The target is a YbaK/aminoacyl-tRNA synthetase-associated domain-containing protein.

Target sequence: MKKDIETLLNKLKINYRLIEHVPVWKMEDALDLALDCELLKSLVFKDEKNQTFFLLVCKAEERVNISALAKLVRTSRSKLNFASKEDLIALKTKAGLVSPLDFSNKYSIIISEEVKSLGNVGIHAGSNIETLILDVEDLVKCLVKQQRNLIWM

Starting minibinder sequence: MTLEERFEEMFEEMTYDEMVEFMNKAMASDDDDDEEFELAFQVATDNMYMYYDVGGGGWRKRR

All structures and binding effects described here are computed estimates that experiments would have to confirm.

## Design 1: G55→I

The substitution G55→I, in the binder's C-terminal loop, raised predicted affinity over the starting design. Neither residue held a steady contact with the target, so the benefit may have been indirect. Binder Q42 traded a hydrogen bond to the target's A60 backbone for bonds to its K41 and E62 backbone, while binder D53 lost a salt bridge with target K85. This design became the current lead.

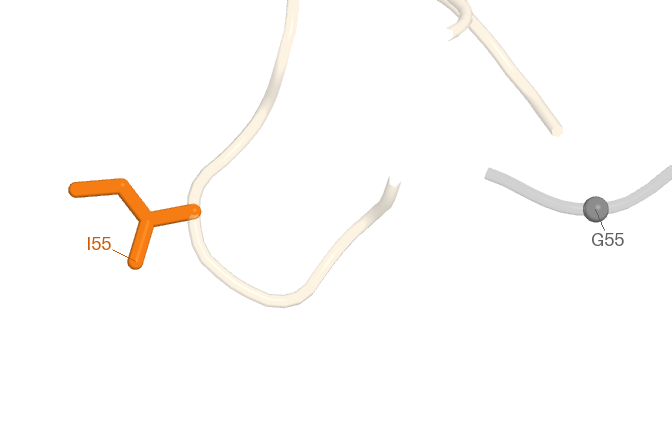
G55→I with the old binder laid onto the new pose, old residue gray and new orange; target residues, blue in close-ups, are too distant to be drawn here. Each close-up shows one of several predicted models, with close polar atoms joined by dashes; some don't hold up in repeat predictions, and the text doesn't count them.

## Design 2: Y52→D

With Y52→D in the same loop, predicted affinity fell sharply. The tyrosine had rested against target W25, whereas aspartate only grazed the target's W25, K94 and A95. A short, charged side chain probably made a poor replacement for an aromatic ring beside tryptophan.

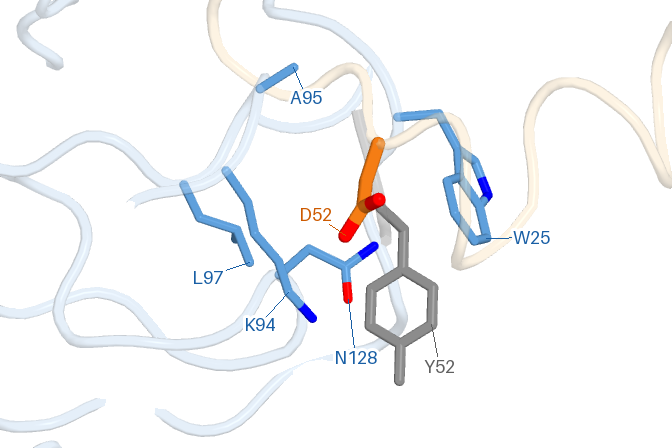
Y52→D with target W25, K94, A95, L97 and N128.

## Design 3: Y16→F

Y16→F, in helix 2, came out far behind the current lead in the prediction. Phenylalanine still lay against target S84, K85 and L88, but lost the hydrogen bond to the target's A83 backbone and the contact with its A95. Since the residues differ only by a hydroxyl, that group likely helped anchor the ring.

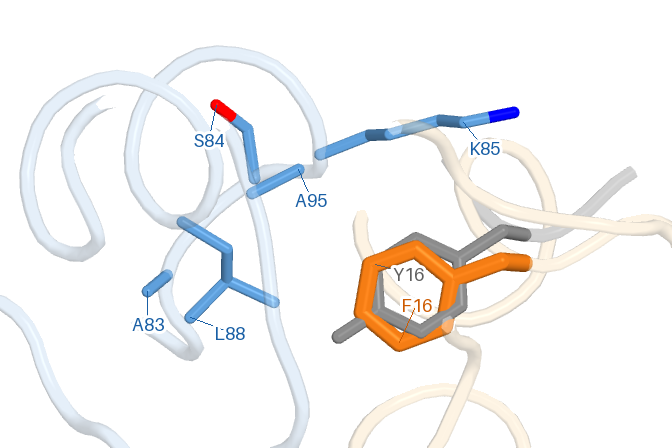
Y16→F beside target A83, S84, K85, L88 and A95.

## Design 4: D53→N

The loop substitution D53→N was expected to reduce affinity greatly. Neither side chain engaged the target steadily, so direct contacts did not explain the result. Removing the charge may have disturbed the loop or weakened its longer-range attraction to the target's lysines.

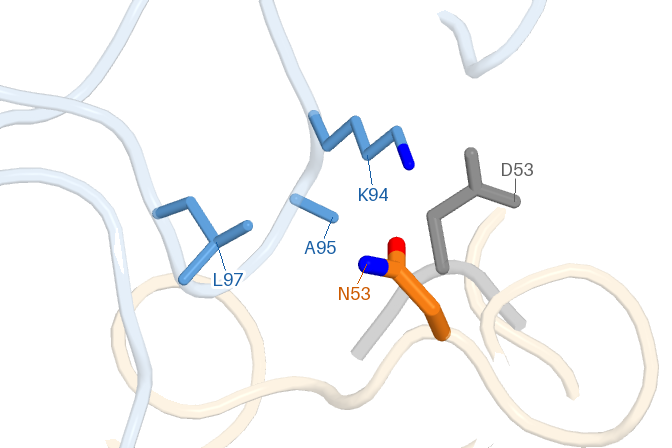
D53→N with target K94, A95 and L97.

## Design 5: M50→N

M50→N, just after helix 3, came out ahead in the prediction. Methionine had touched target V24, W25, G96, L97, H124 and N128. Asparagine stayed against W25 and L97 and added a hydrogen bond to the V24 backbone.

Binder Y51 also settled against target V44 and L88, and binder E12 formed a salt bridge with target K26. A compact amide may have suited the exposed backbone while letting the neighboring ring fit better. The current lead now carried G55→I and M50→N.

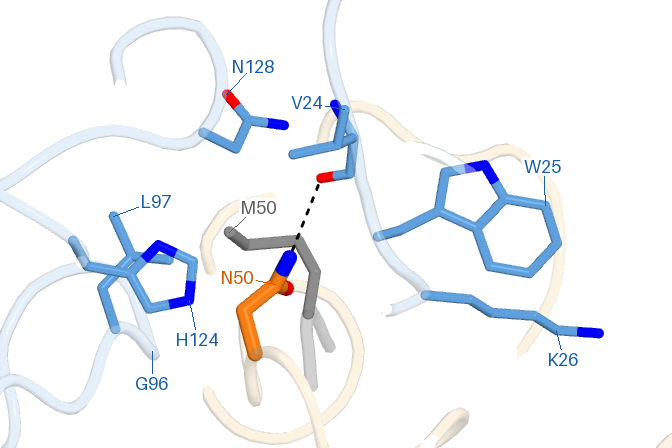
M50→N among target V24, W25, K26, G96, L97, H124 and N128.

## Design 6: N50→R

Predicted affinity fell with N50→R. The hydrogen bond to target V24 gave way to a main-chain bond with target W25, and arginine's positive charge sat close to target K26. Repulsion and the loss of asparagine's close fit plausibly both contributed.

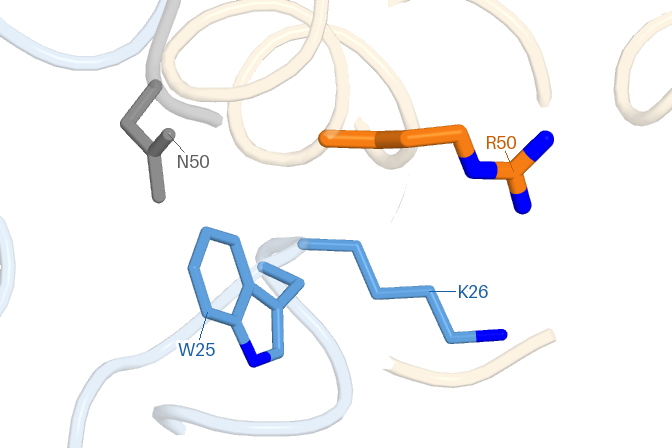
N50→R near target W25 and K26, with the old binder laid onto the new pose.

## Design 7: N47→A

The design carrying N47→A, in helix 3, was expected to be a much weaker binder than the current lead. Asparagine had leaned against target K26, while alanine made no lasting contact. Binder E12 also lost its salt bridge to that lysine, suggesting that asparagine helped organize this patch.

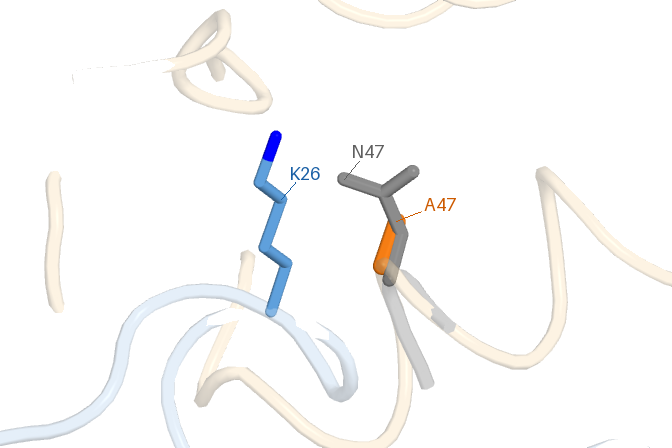
N47→A beside target K26.

## Design 8: E38→Q

E38→Q, in helix 3, left predicted affinity essentially unchanged. Glutamine preserved the contact with target R63 and added a hydrogen bond to the target's V64 backbone, while other contacts came and went. The negative charge appeared dispensable, and the extra bond brought no net gain. The current lead kept its glutamate.

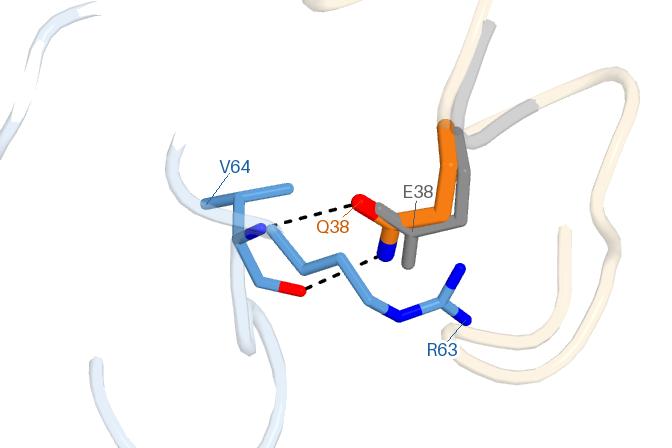
E38→Q with target R63 and V64.

## Design 9: Y52→D

Y52→D, this time alongside binder N50, came out behind in the prediction. Tyrosine's main-chain hydrogen bond with target G96 was replaced by contact between aspartate and target W25. Binder Y16 also lost its bond to the target's A83 backbone. Aspartate was thus disfavored in both backgrounds, and merely reaching the tryptophan was apparently not enough.

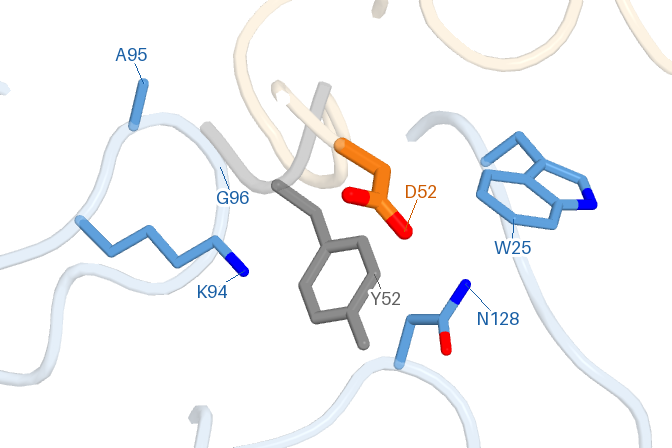
Y52→D with target W25, K94, A95, G96 and N128.

## Design 10: Y49→A

Y49→A, at the start of the C-terminal loop, was expected to reduce affinity. Alanine retained the backbone hydrogen bond to target H124 but gave up tyrosine's packing against target K26, M27, A30 and H124. The binder also shifted on the target, suggesting that the large ring had helped seat it.

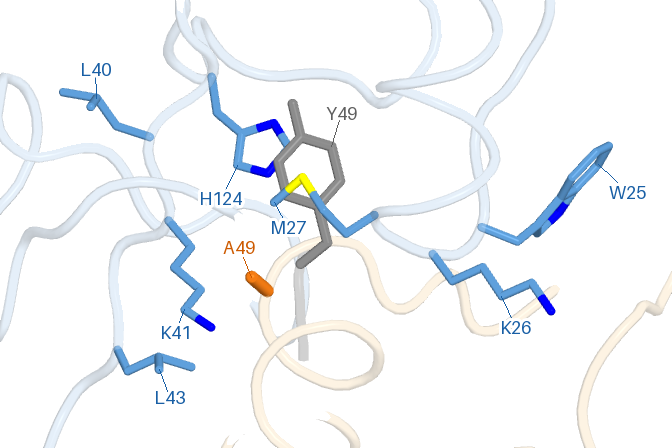
Y49→A among target W25, K26, M27, L40, K41, L43 and H124.

## Design 11: D33→E

D33→E, in the loop between helices 2 and 3, came out level with the current lead in the prediction and was not kept. Both acids only brushed target R63. With so loose a contact, an extra methylene that preserved the charge probably mattered little.

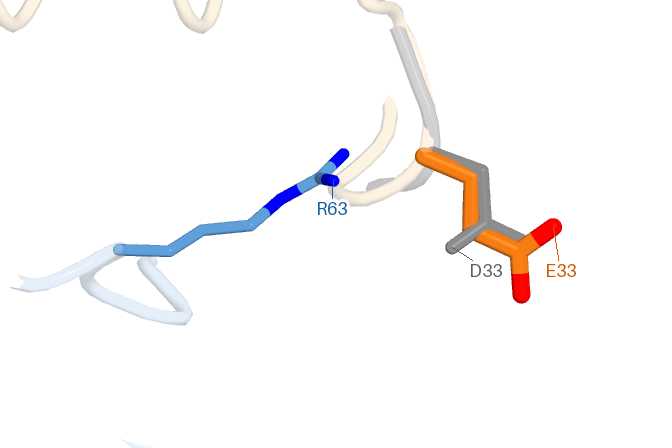
D33→E near target R63.

## Design 12: D32→E

Next door, D32→E lowered predicted affinity. Aspartate had formed a salt bridge with target R77, a hydrogen bond to target S67 and, through its backbone, another to target R63. Glutamate engaged only S67. Because the charge was unchanged, side-chain length seemed to govern the fit.

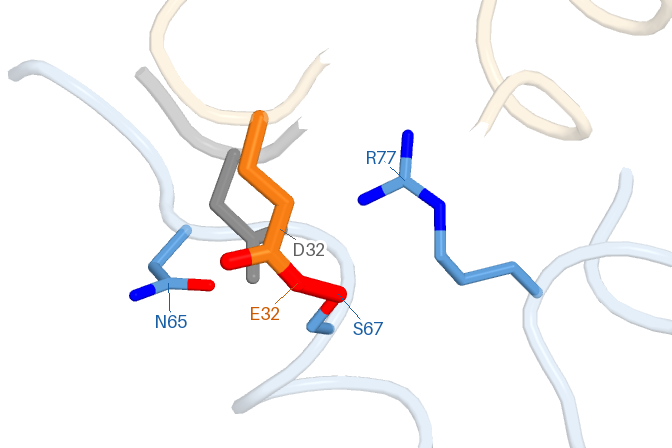
D32→E with target N65, S67 and R77.

## Design 13: D46→E

Predicted affinity fell steeply with D46→E in helix 3. Aspartate had nestled against target K26, M27 and E28, hydrogen bonding to the backbone of the latter two despite E28's like charge. Glutamate retained only packing and a main-chain bond with target M27. The longer side chain probably carried its carboxylate out of register with the target's backbone amides.

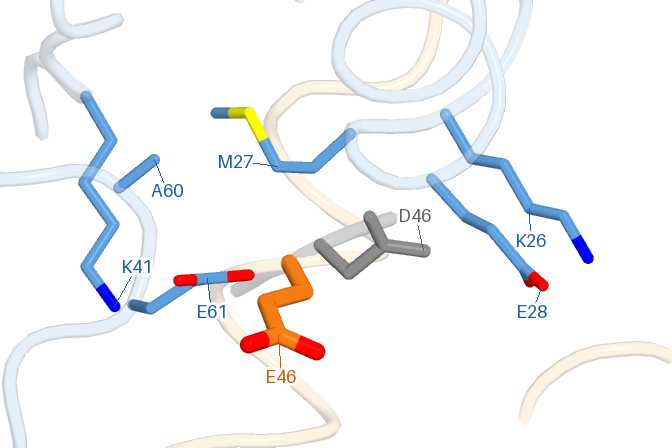
D46→E among target K26, M27, E28, K41, A60 and E61.

## Design 14: D33→S

The D33→S design was expected to be a weaker binder than the current lead. Serine lost aspartate's glancing contact with target R63, and binder Q42 lost its hydrogen bonds to target K41 and E62. Given that glutamate had been tolerated, negative charge at position 33 likely mattered more than its faint contact implied.

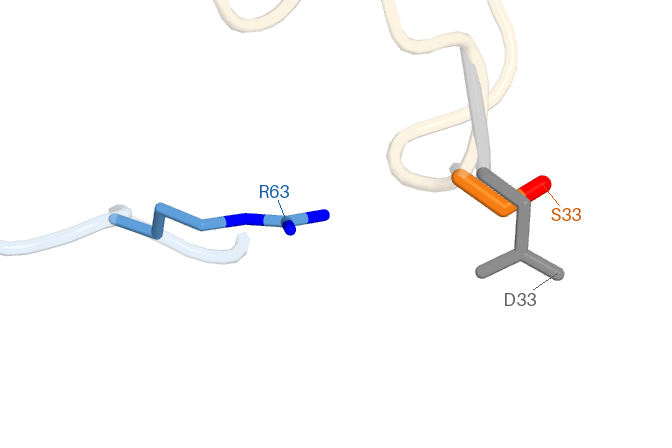
D33→S near target R63.

## Design 15: D33→G

In the prediction, D33→G came out far behind. Glycine likewise lost touch with target R63, and binder F41 came away from target L43. Besides removing the charge, glycine may have loosened the loop, which would account for a larger penalty than serine's.

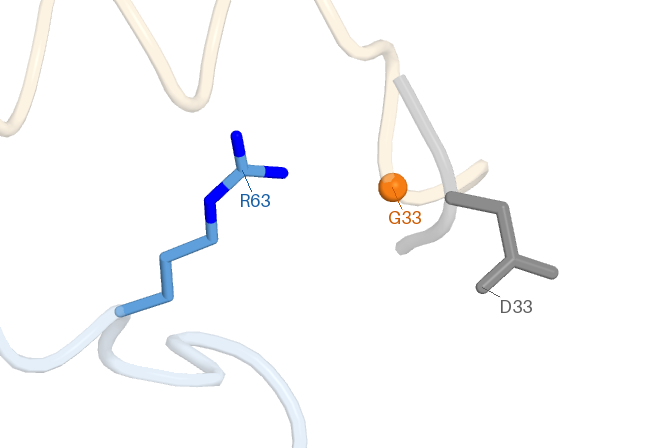
D33→G with target R63.

## Design 16: E38→A

Predicted affinity held about steady with E38→A, which was not carried forward. Even alanine maintained the contact with target R63. Together with the glutamine result, this suggested that neither charge nor a long side chain was needed at this helical position.

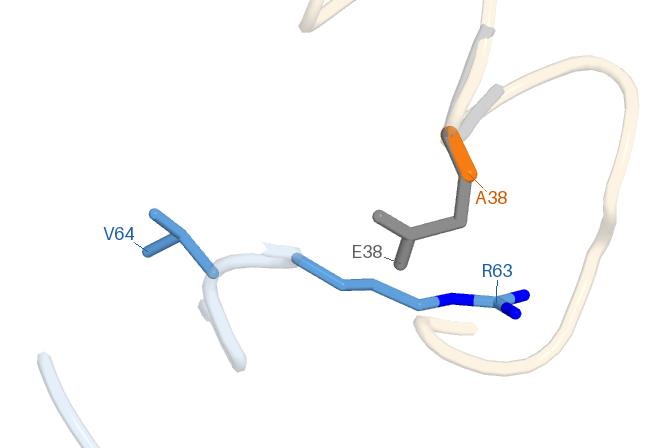
E38→A beside target R63 and V64.

## What the target wants from a binder

The best design overall was design 5, which combined G55→I with M50→N. It was expected to be a stronger binder than the starting design, and its interface was modelled with confidence.

Final sequence: MTLEERFEEMFEEMTYDEMVEFMNKAMASDDDDDEEFELAFQVATDNMYNYYDVIGGGWRKRR

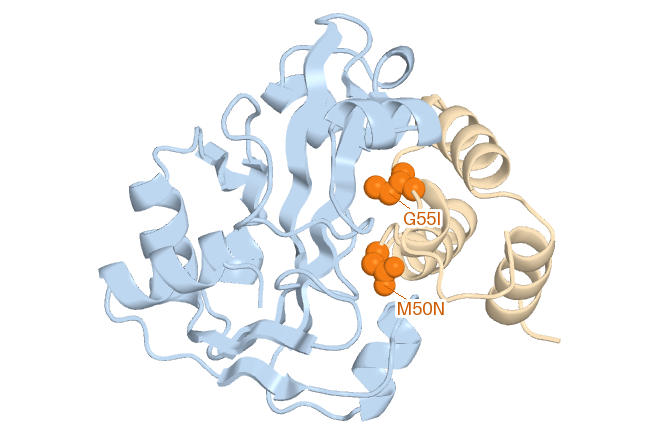
The final complex, with the target pale blue, the binder pale orange and the side chains that differ from the start as orange spheres.

In that model, binder V20, M23, M27, F41, T45 and M48 gathered around target F82, forming a largely hydrophobic center that no substitution tested. Around it, the predictions favored tyrosine at binder positions 16, 49 and 52, with the hydroxyl itself mattering at 16. They also favored short polar side chains: D32 by target S67 and R77, D46 against the backbone of target M27 and E28, N47 beside target K26, and N50 at the backbone of target V24.

Isoleucine was preferred to glycine at binder position 55, and in the final model it lay against target L88, I89, T93 and G96. Binder position 33 favored either acid and position 53 favored aspartate over asparagine, despite little or no direct contact, while position 38 was tolerant.

The predictions argued against lengthening the binder's closely fitted D32 and D46, trimming its tyrosines or N47, placing arginine at position 50 near target K26, and removing the charge at positions 33 or 53.